Side-chain changes in a minibinder against a Nocardioides DUF1059 protein

The starting design was a helical minibinder of 88 residues that rested its second and fourth helices and its C-terminal tail against the target, a DUF1059 domain-containing protein from Nocardioides.

Target sequence: MTAYAGACQDLGFICDWRVSADRRSAAVDGLVDHLNEIHATGSTSPALSAVVDSHITETPAGTSGGAHTKEHAS

Starting design: MSKEVKEKLKEILEEAAEEVIKEEGGSLDGKRFENLVKISLAIVEGMFEKMGGEEAAKKAMKKLSKEELKKLLKKPVRKVYRRMMKPN

In silico complex, binder last:
Amino acid sequence: MTAYAGACQDLGFICDWRVSADRRSAAVDGLVDHLNEIHATGSTSPALSAVVDSHITETPAGTSGGAHTKEHAS
Amino acid sequence: MSKEVKEKLKEILEEAAEEVIKEEGGSLDGKRFENLVKISLAIVEGMFEKMGGEEAAKKAMKKLSKEELKKLLKKPVRKVYRRMMKPN
Repeated sequence: MTAYAGACQDLGFICDWRVSADRRSAAVDGLVDHLNEIHATGSTSPALSAVVDSHITETPAGTSGGAHTKEHAS
Repeated sequence: MSKEVKEKLKEILEEAAEEVIKEEGGSLDGKRFENLVKISLAIVEGMFEKMGGEEAAKKAMKKLSKEELKKLLKKPVRKVYRRMMKPN
């Protein structure tokens, strides 16, 4: 039920792109990929991932489609 | 990379960022400036990791003056700055 969100504008870019994912690592990887594809940062190093990770936020529980409910109901 | 090396690179990158912003004729608020430096540092760390990691960074710092190293590091800083200022 926890979602992890990141916004490109929070990193200082003039950009409305956002990511939301069920796992923190997926949100981080998504935003790093976006930075490389769109803003040409050219790095996939752990250092860039760490910077991005510091800008990821948790979305409150109760977001529709709670992962634990769907995964365990299979 | 050690805390000491990262801090020295960060200081040089802050100076480089100030110079790049002035040369480009722009301005950044404090938060965006902080992000410019953090992202630039992450890129530079990645570059040094490909060159031999912390030992490569220490060698560059011993071989080059602060001004020479700053000139080299302005290149990645300018690239990130220009992308930050470009609407997408």

All structures were computed, and the effect of each change was judged from the predicted interface, with nothing measured experimentally.

Helix 2 supplied most of the interface. Its Arg32 and Asn35 hydrogen-bonded to the target backbone at Gly12 and Asp10, respectively. Further along, Lys38 lay against target Val51, Ile39 against Phe13, Ala42 against Ala47 and Leu48, and Ile43 against Thr41. From helix 4, Lys79, Arg83 and Met84 reached target Ala40, His39 and Phe13, while the terminal Asn88 paired its backbone with that of target Ile14.

1. Changing arginine 32 to glutamine, in helix 2, made predicted binding far weaker. The arginine had lain against target Gly12 and hydrogen-bonded to its backbone, whereas glutamine only grazed it, probably for lack of reach. New contacts from binder Met84 and Pro87 to target Ile14 did not compensate, and the starting design remained the incumbent.

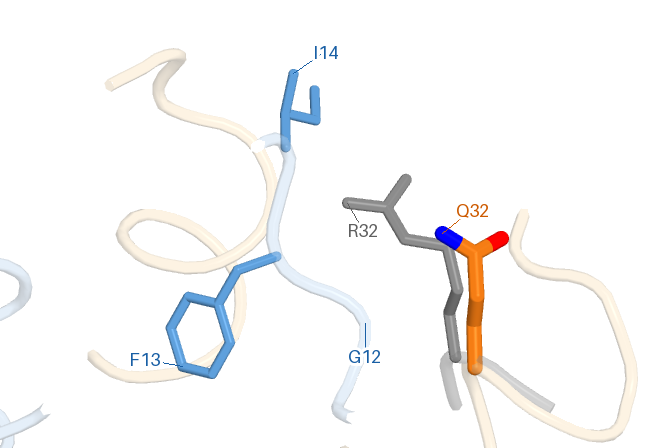
Arginine 32 to glutamine, with the old side chain in gray, the new one in orange, and target Gly12, Phe13 and Ile14 in blue. The close-ups each come from a single predicted structure, whose polar contacts are dashed; a bond that most other predictions lack is treated as absent in the text.

2. The mutant with arginine 83 to lysine, in helix 4, ranked lower and was dropped. Lysine kept the positive charge and the contact with target His39, and also reached Phe13, while binder Pro87 settled against target Ile14. These contacts did not explain the decline.

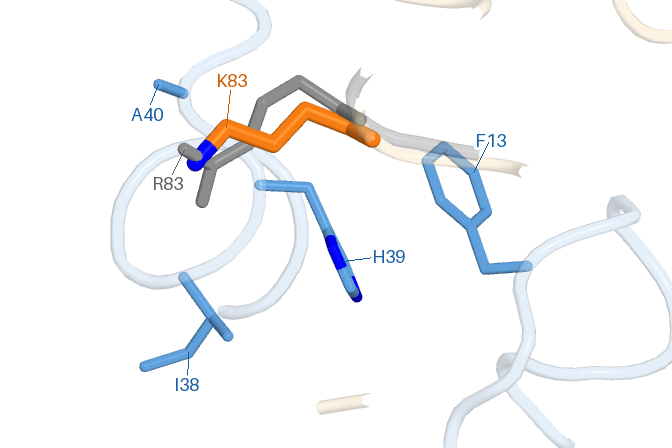
Arginine 83 to lysine, beside target Phe13, Ile38, His39 and Ala40.

3. With alanine 42 to lysine, in helix 2, the design ranked far lower. The alanine methyl had fitted against target Ala47 and Leu48, and a long, charged side chain probably had no room there. The mutant could not be placed reliably on the target, so its own contacts were unknown. Alanine stayed.

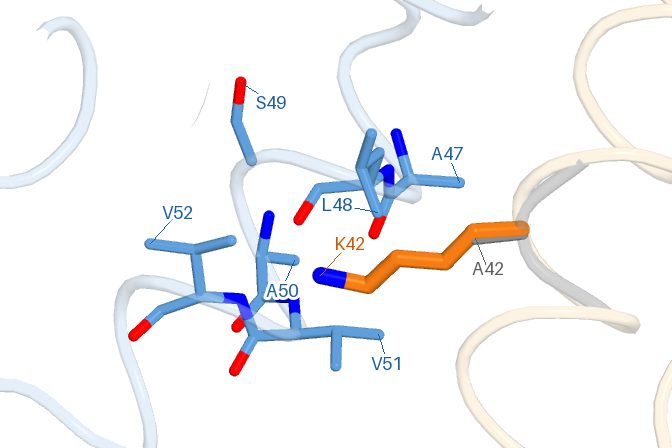
Alanine 42 to lysine, superimposed on the incumbent's pose, with target Ala47 through Val52.

4. Asparagine 35 to arginine, isoleucine 43 to leucine and methionine 85 to glutamate together weakened predicted binding. Arg35 kept the hydrogen bond to the backbone of target Asp10 but lost the one to His55, although binder Lys38 now bonded to target Ser54 and His55. Leu43 only brushed target Thr41, where isoleucine had packed, and position 85 stayed at the fringe. Either helix 2 change might have been responsible, and none of the three was kept.

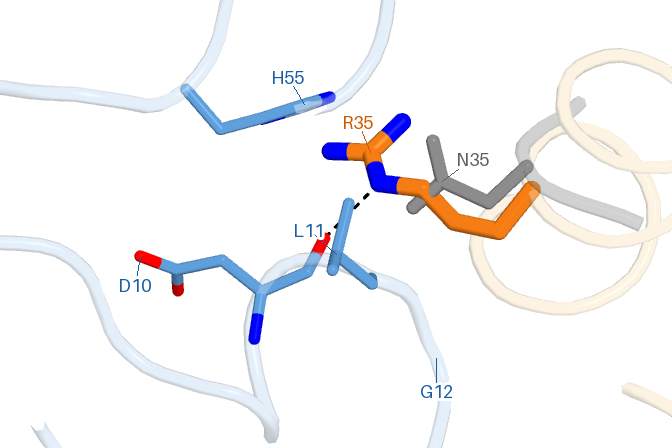
Asparagine 35 to arginine, among target Asp10, Leu11, Gly12 and His55.

5. Changing lysine 38 to methionine, in helix 2, strengthened predicted binding. Both side chains lay against target Val51, so the gain plausibly came from chemistry: methionine can cover a hydrophobic valine without bringing along a charge that prefers water. This mutant became the incumbent.

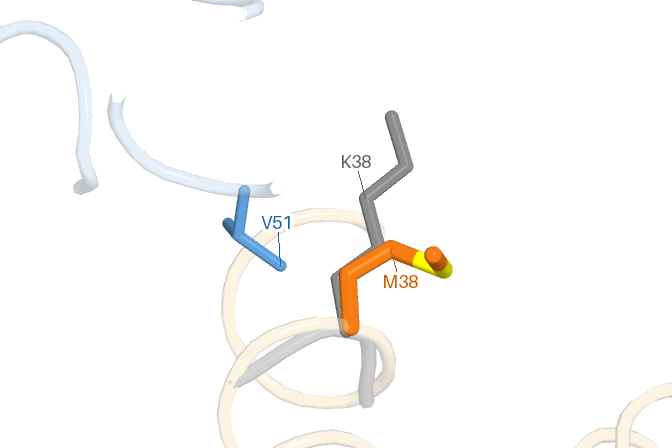
Lysine 38 to methionine, next to target Val51.

6. A mutant combining arginine 32 to lysine, arginine 83 to tyrosine and asparagine 88 to serine ranked far lower and was discarded. Lys32 still met target Gly12, but without the hydrogen bond. Tyr83 spread over target Phe13, His39 and Ala40, yet lacked the bond that Arg83 made to the His39 backbone in the incumbent. Ser88 kept the backbone pairing with target Ile14 while losing Cys15 and His39. The loss at position 32 echoed the first mutant, though the effects could not be separated.

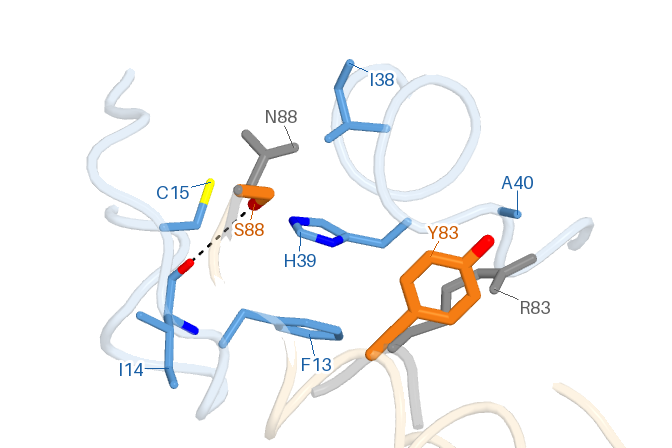
Arginine 83 to tyrosine and asparagine 88 to serine, with target Phe13 through Cys15 and Ile38 through Ala40.

7. Lysine 86 to leucine, in the tail, left the ranking essentially unchanged. Either residue only skimmed target Ile14, so the added hydrophobic surface apparently had little to cover. The incumbent kept its lysine.

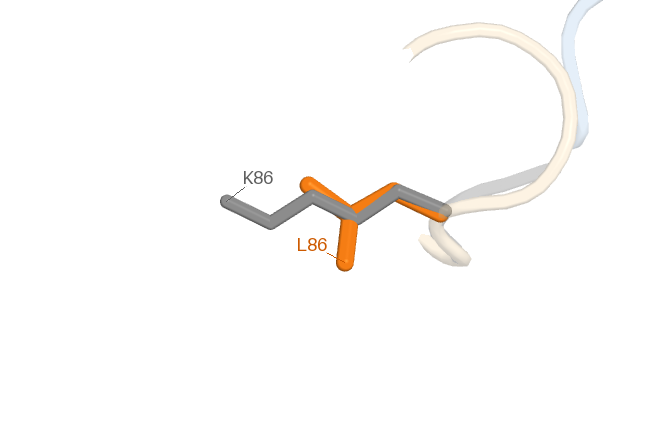
Lysine 86 to leucine, with no target residue near enough to draw.

8. The mutant with asparagine 88 to glutamine, at the C-terminus, ranked higher. Glutamine preserved the backbone pairing with target Ile14 and the contacts with Cys15 and His39, and extended to Ile38. Binder Pro87 also closed onto target Ile14, while Arg83 gave up its bond to the target His39 backbone. The reach of an extra methylene was a likely source of the gain, and Gln88 joined Met38 in the incumbent.

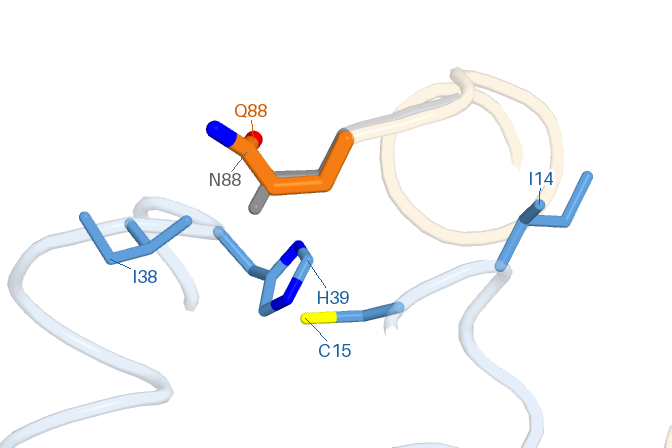
Asparagine 88 to glutamine, beside target Ile14, Cys15, Ile38 and His39.

9. After changing methionine 51 to glutamate, predicted binding was much the same. Neither residue made lasting contact with the target from this part of helix 2, which may be why a new charge mattered so little. The change was not retained.

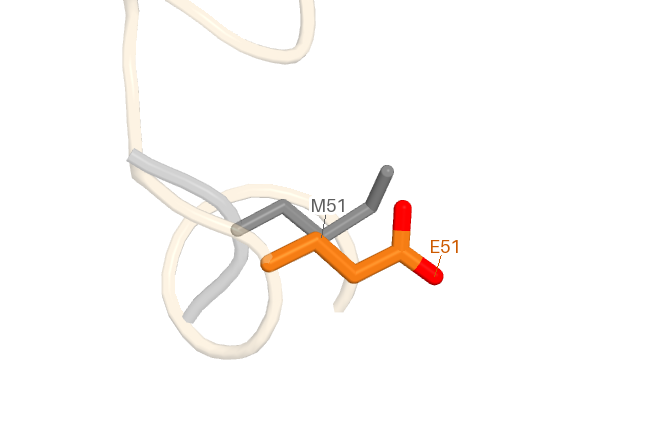
Methionine 51 to glutamate, with no target residue in drawing range.

10. Glycine 25 to arginine, leucine 72 to methionine and arginine 83 to glutamine together strengthened predicted binding. Position 25, in a loop, and position 72, in helix 4, had no persistent target contact before or after. Gln83 kept target His39 and added Phe13, as binder Pro87 eased away from target Ile14. Lysine and tyrosine had also reached Phe13 in mutants that ranked lower, so that contact alone was no explanation. All three changes entered the incumbent, with the credit unresolved.

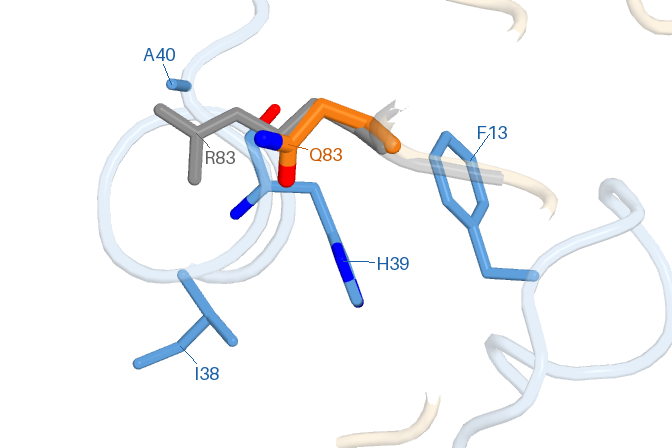
Arginine 83 to glutamine, near target Phe13, Ile38, His39 and Ala40.

11. The mutant with lysine 75 to glutamate ranked about level with the incumbent and did not replace it. This helix 4 position made no stable contact with the target whichever charge it carried, consistent with the reversal having little effect.

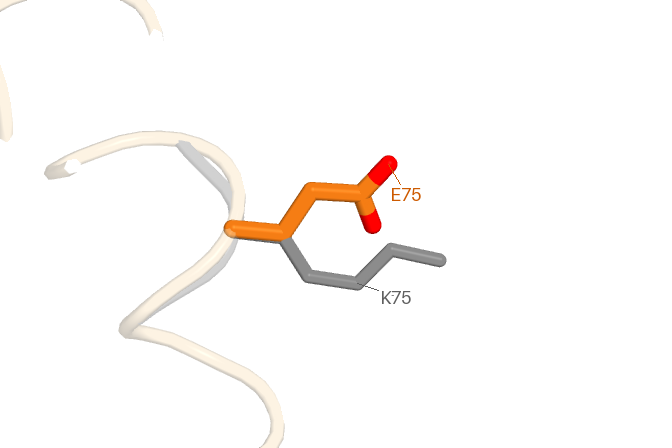
Lysine 75 to glutamate, with no target residue close enough to show.

12. With isoleucine 39 to phenylalanine, in helix 2, predicted binding was weaker. The ring kept isoleucine's contact with target Phe13 and added Leu35, Thr41 and Leu48. However, binder Met38 lost target Val51, and binder Ile43 lost target Thr41. The bulkier residue seemed to gain its contacts at its neighbours' expense, and isoleucine stayed.

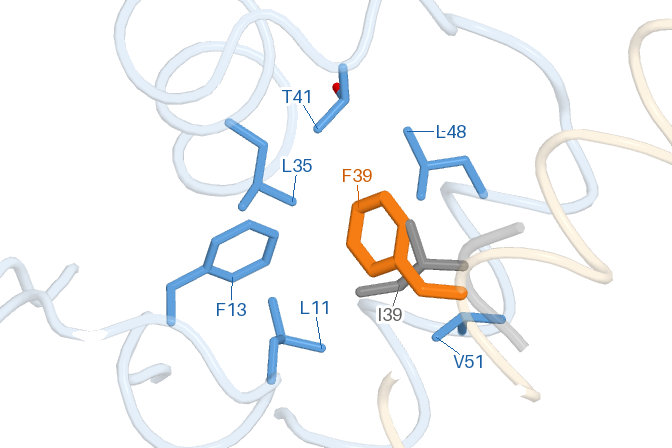
Isoleucine 39 to phenylalanine, among target Leu11, Phe13, Leu35, Thr41, Leu48 and Val51.

13. Changing glutamate 18 to lysine made no appreciable difference to the ranking. The site lay in helix 1, outside the binding face, and neither side chain engaged the target consistently. The incumbent stood.

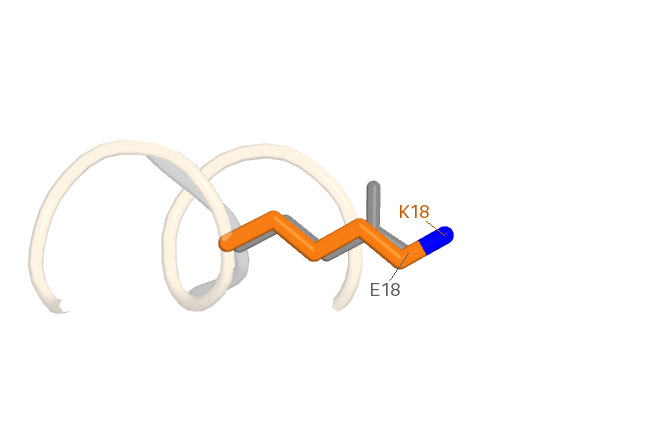
Glutamate 18 to lysine, with no target residue near enough to appear.

14. The mutant with alanine 42 to glycine ranked lower and was set aside. The incumbent's hydrogen bond from this backbone to target Ser45 survived, but the packing against Ala47 and Leu48 went with the methyl group. New bonds from binder Glu45 to target Ser45 and Ala47 did not make up for it, and glycine may also have loosened the helix. Together with the lysine result, this suggested a site suited to a small nonpolar side chain.

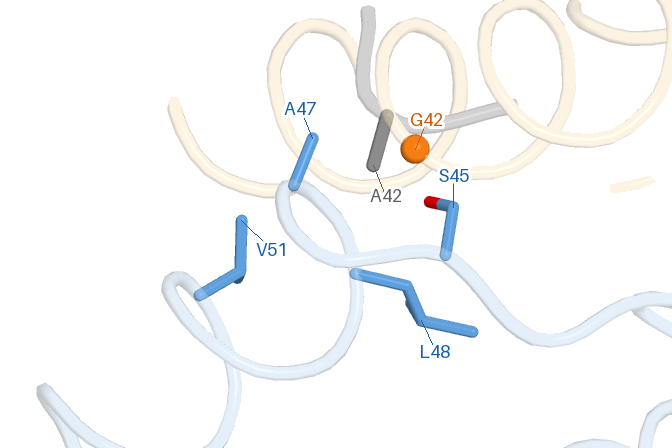
Alanine 42 to glycine, facing target Ser45, Ala47, Leu48 and Val51.

15. Combining lysine 31 to methionine, glutamate 45 to arginine and proline 87 to serine gave weaker predicted binding. Met31 lost a glancing contact with target Asp10, Arg45 lay against target Ala47 as glutamate had, and Ser87, like proline, hardly met target Ile14. Such small shifts did not account for the result. Altered charge on helix 2 or a more flexible tail might have contributed, and none of the changes was carried forward.

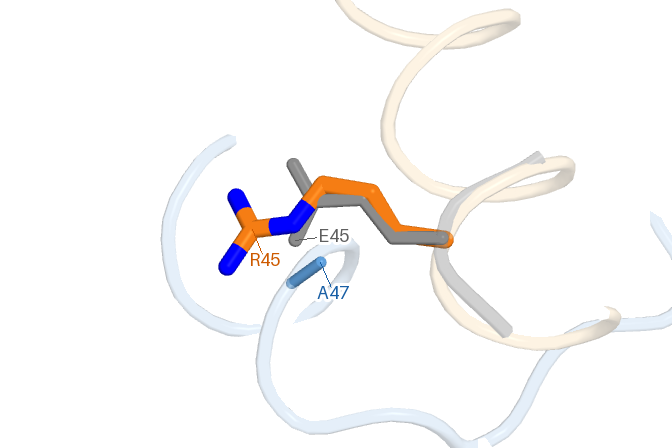
Glutamate 45 to arginine, next to target Ala47.

16. Methionine 47 to aspartate, lysine 71 to glutamate and lysine 75 to glutamate together left predicted binding about where it was. Binder position 47, in helix 2, and the two helix 4 sites formed no sustained target contacts in either design. A sizeable shift toward negative charge thus appeared to be tolerated there, but the incumbent was retained.

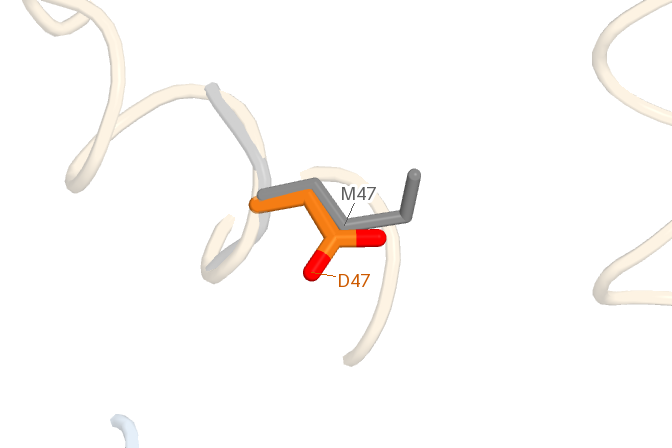
Methionine 47 to aspartate, with no target residue close enough to include.

The best design overall was the tenth mutant, which ranked far higher than the start and had a confidently predicted interface. It differed from the starting design by Arg25, Met38, Met72, Gln83 and Gln88.

Final design: MSKEVKEKLKEILEEAAEEVIKEERGSLDGKRFENLVMISLAIVEGMFEKMGGEEAAKKAMKKLSKEELKKMLKKPVRKVYRQMMKPQ

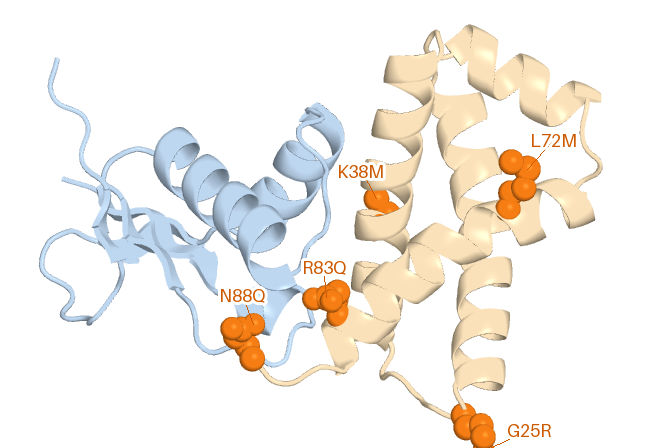
The whole final complex, with the target in pale blue, the binder in pale orange, and side chains that differ from the start as orange spheres.

Against this target, the predictions favored a binder helix that offered hydrogen bonds at one end and closely fitted nonpolar side chains further along. Arg32 provided a long donor for the target backbone at Gly12, and Asn35 a compact amide for Asp10, Leu11 and His55. Beyond them, binder position 38 did better with methionine than lysine over target Val51, position 39 with isoleucine than phenylalanine against Phe13, and position 42 with alanine than either glycine or lysine against Ala47 and Leu48. Binder Ile43 and Glu45 completed this face, though they, like Asn35, were never changed alone.

At the other patch, the favored arrangement placed binder Gln83 and Met84 around target Phe13, with Gln88 pairing its backbone with target Ile14 and reaching Cys15, Ile38 and His39. The longer amide at 88 was supported by a single change, and Gln83 only as part of a group. The predictions argued against shortening Arg32, putting lysine at 83, crowding the middle of helix 2 or removing the methyl at 42, and they offered little reward for changing only charges away from the interface.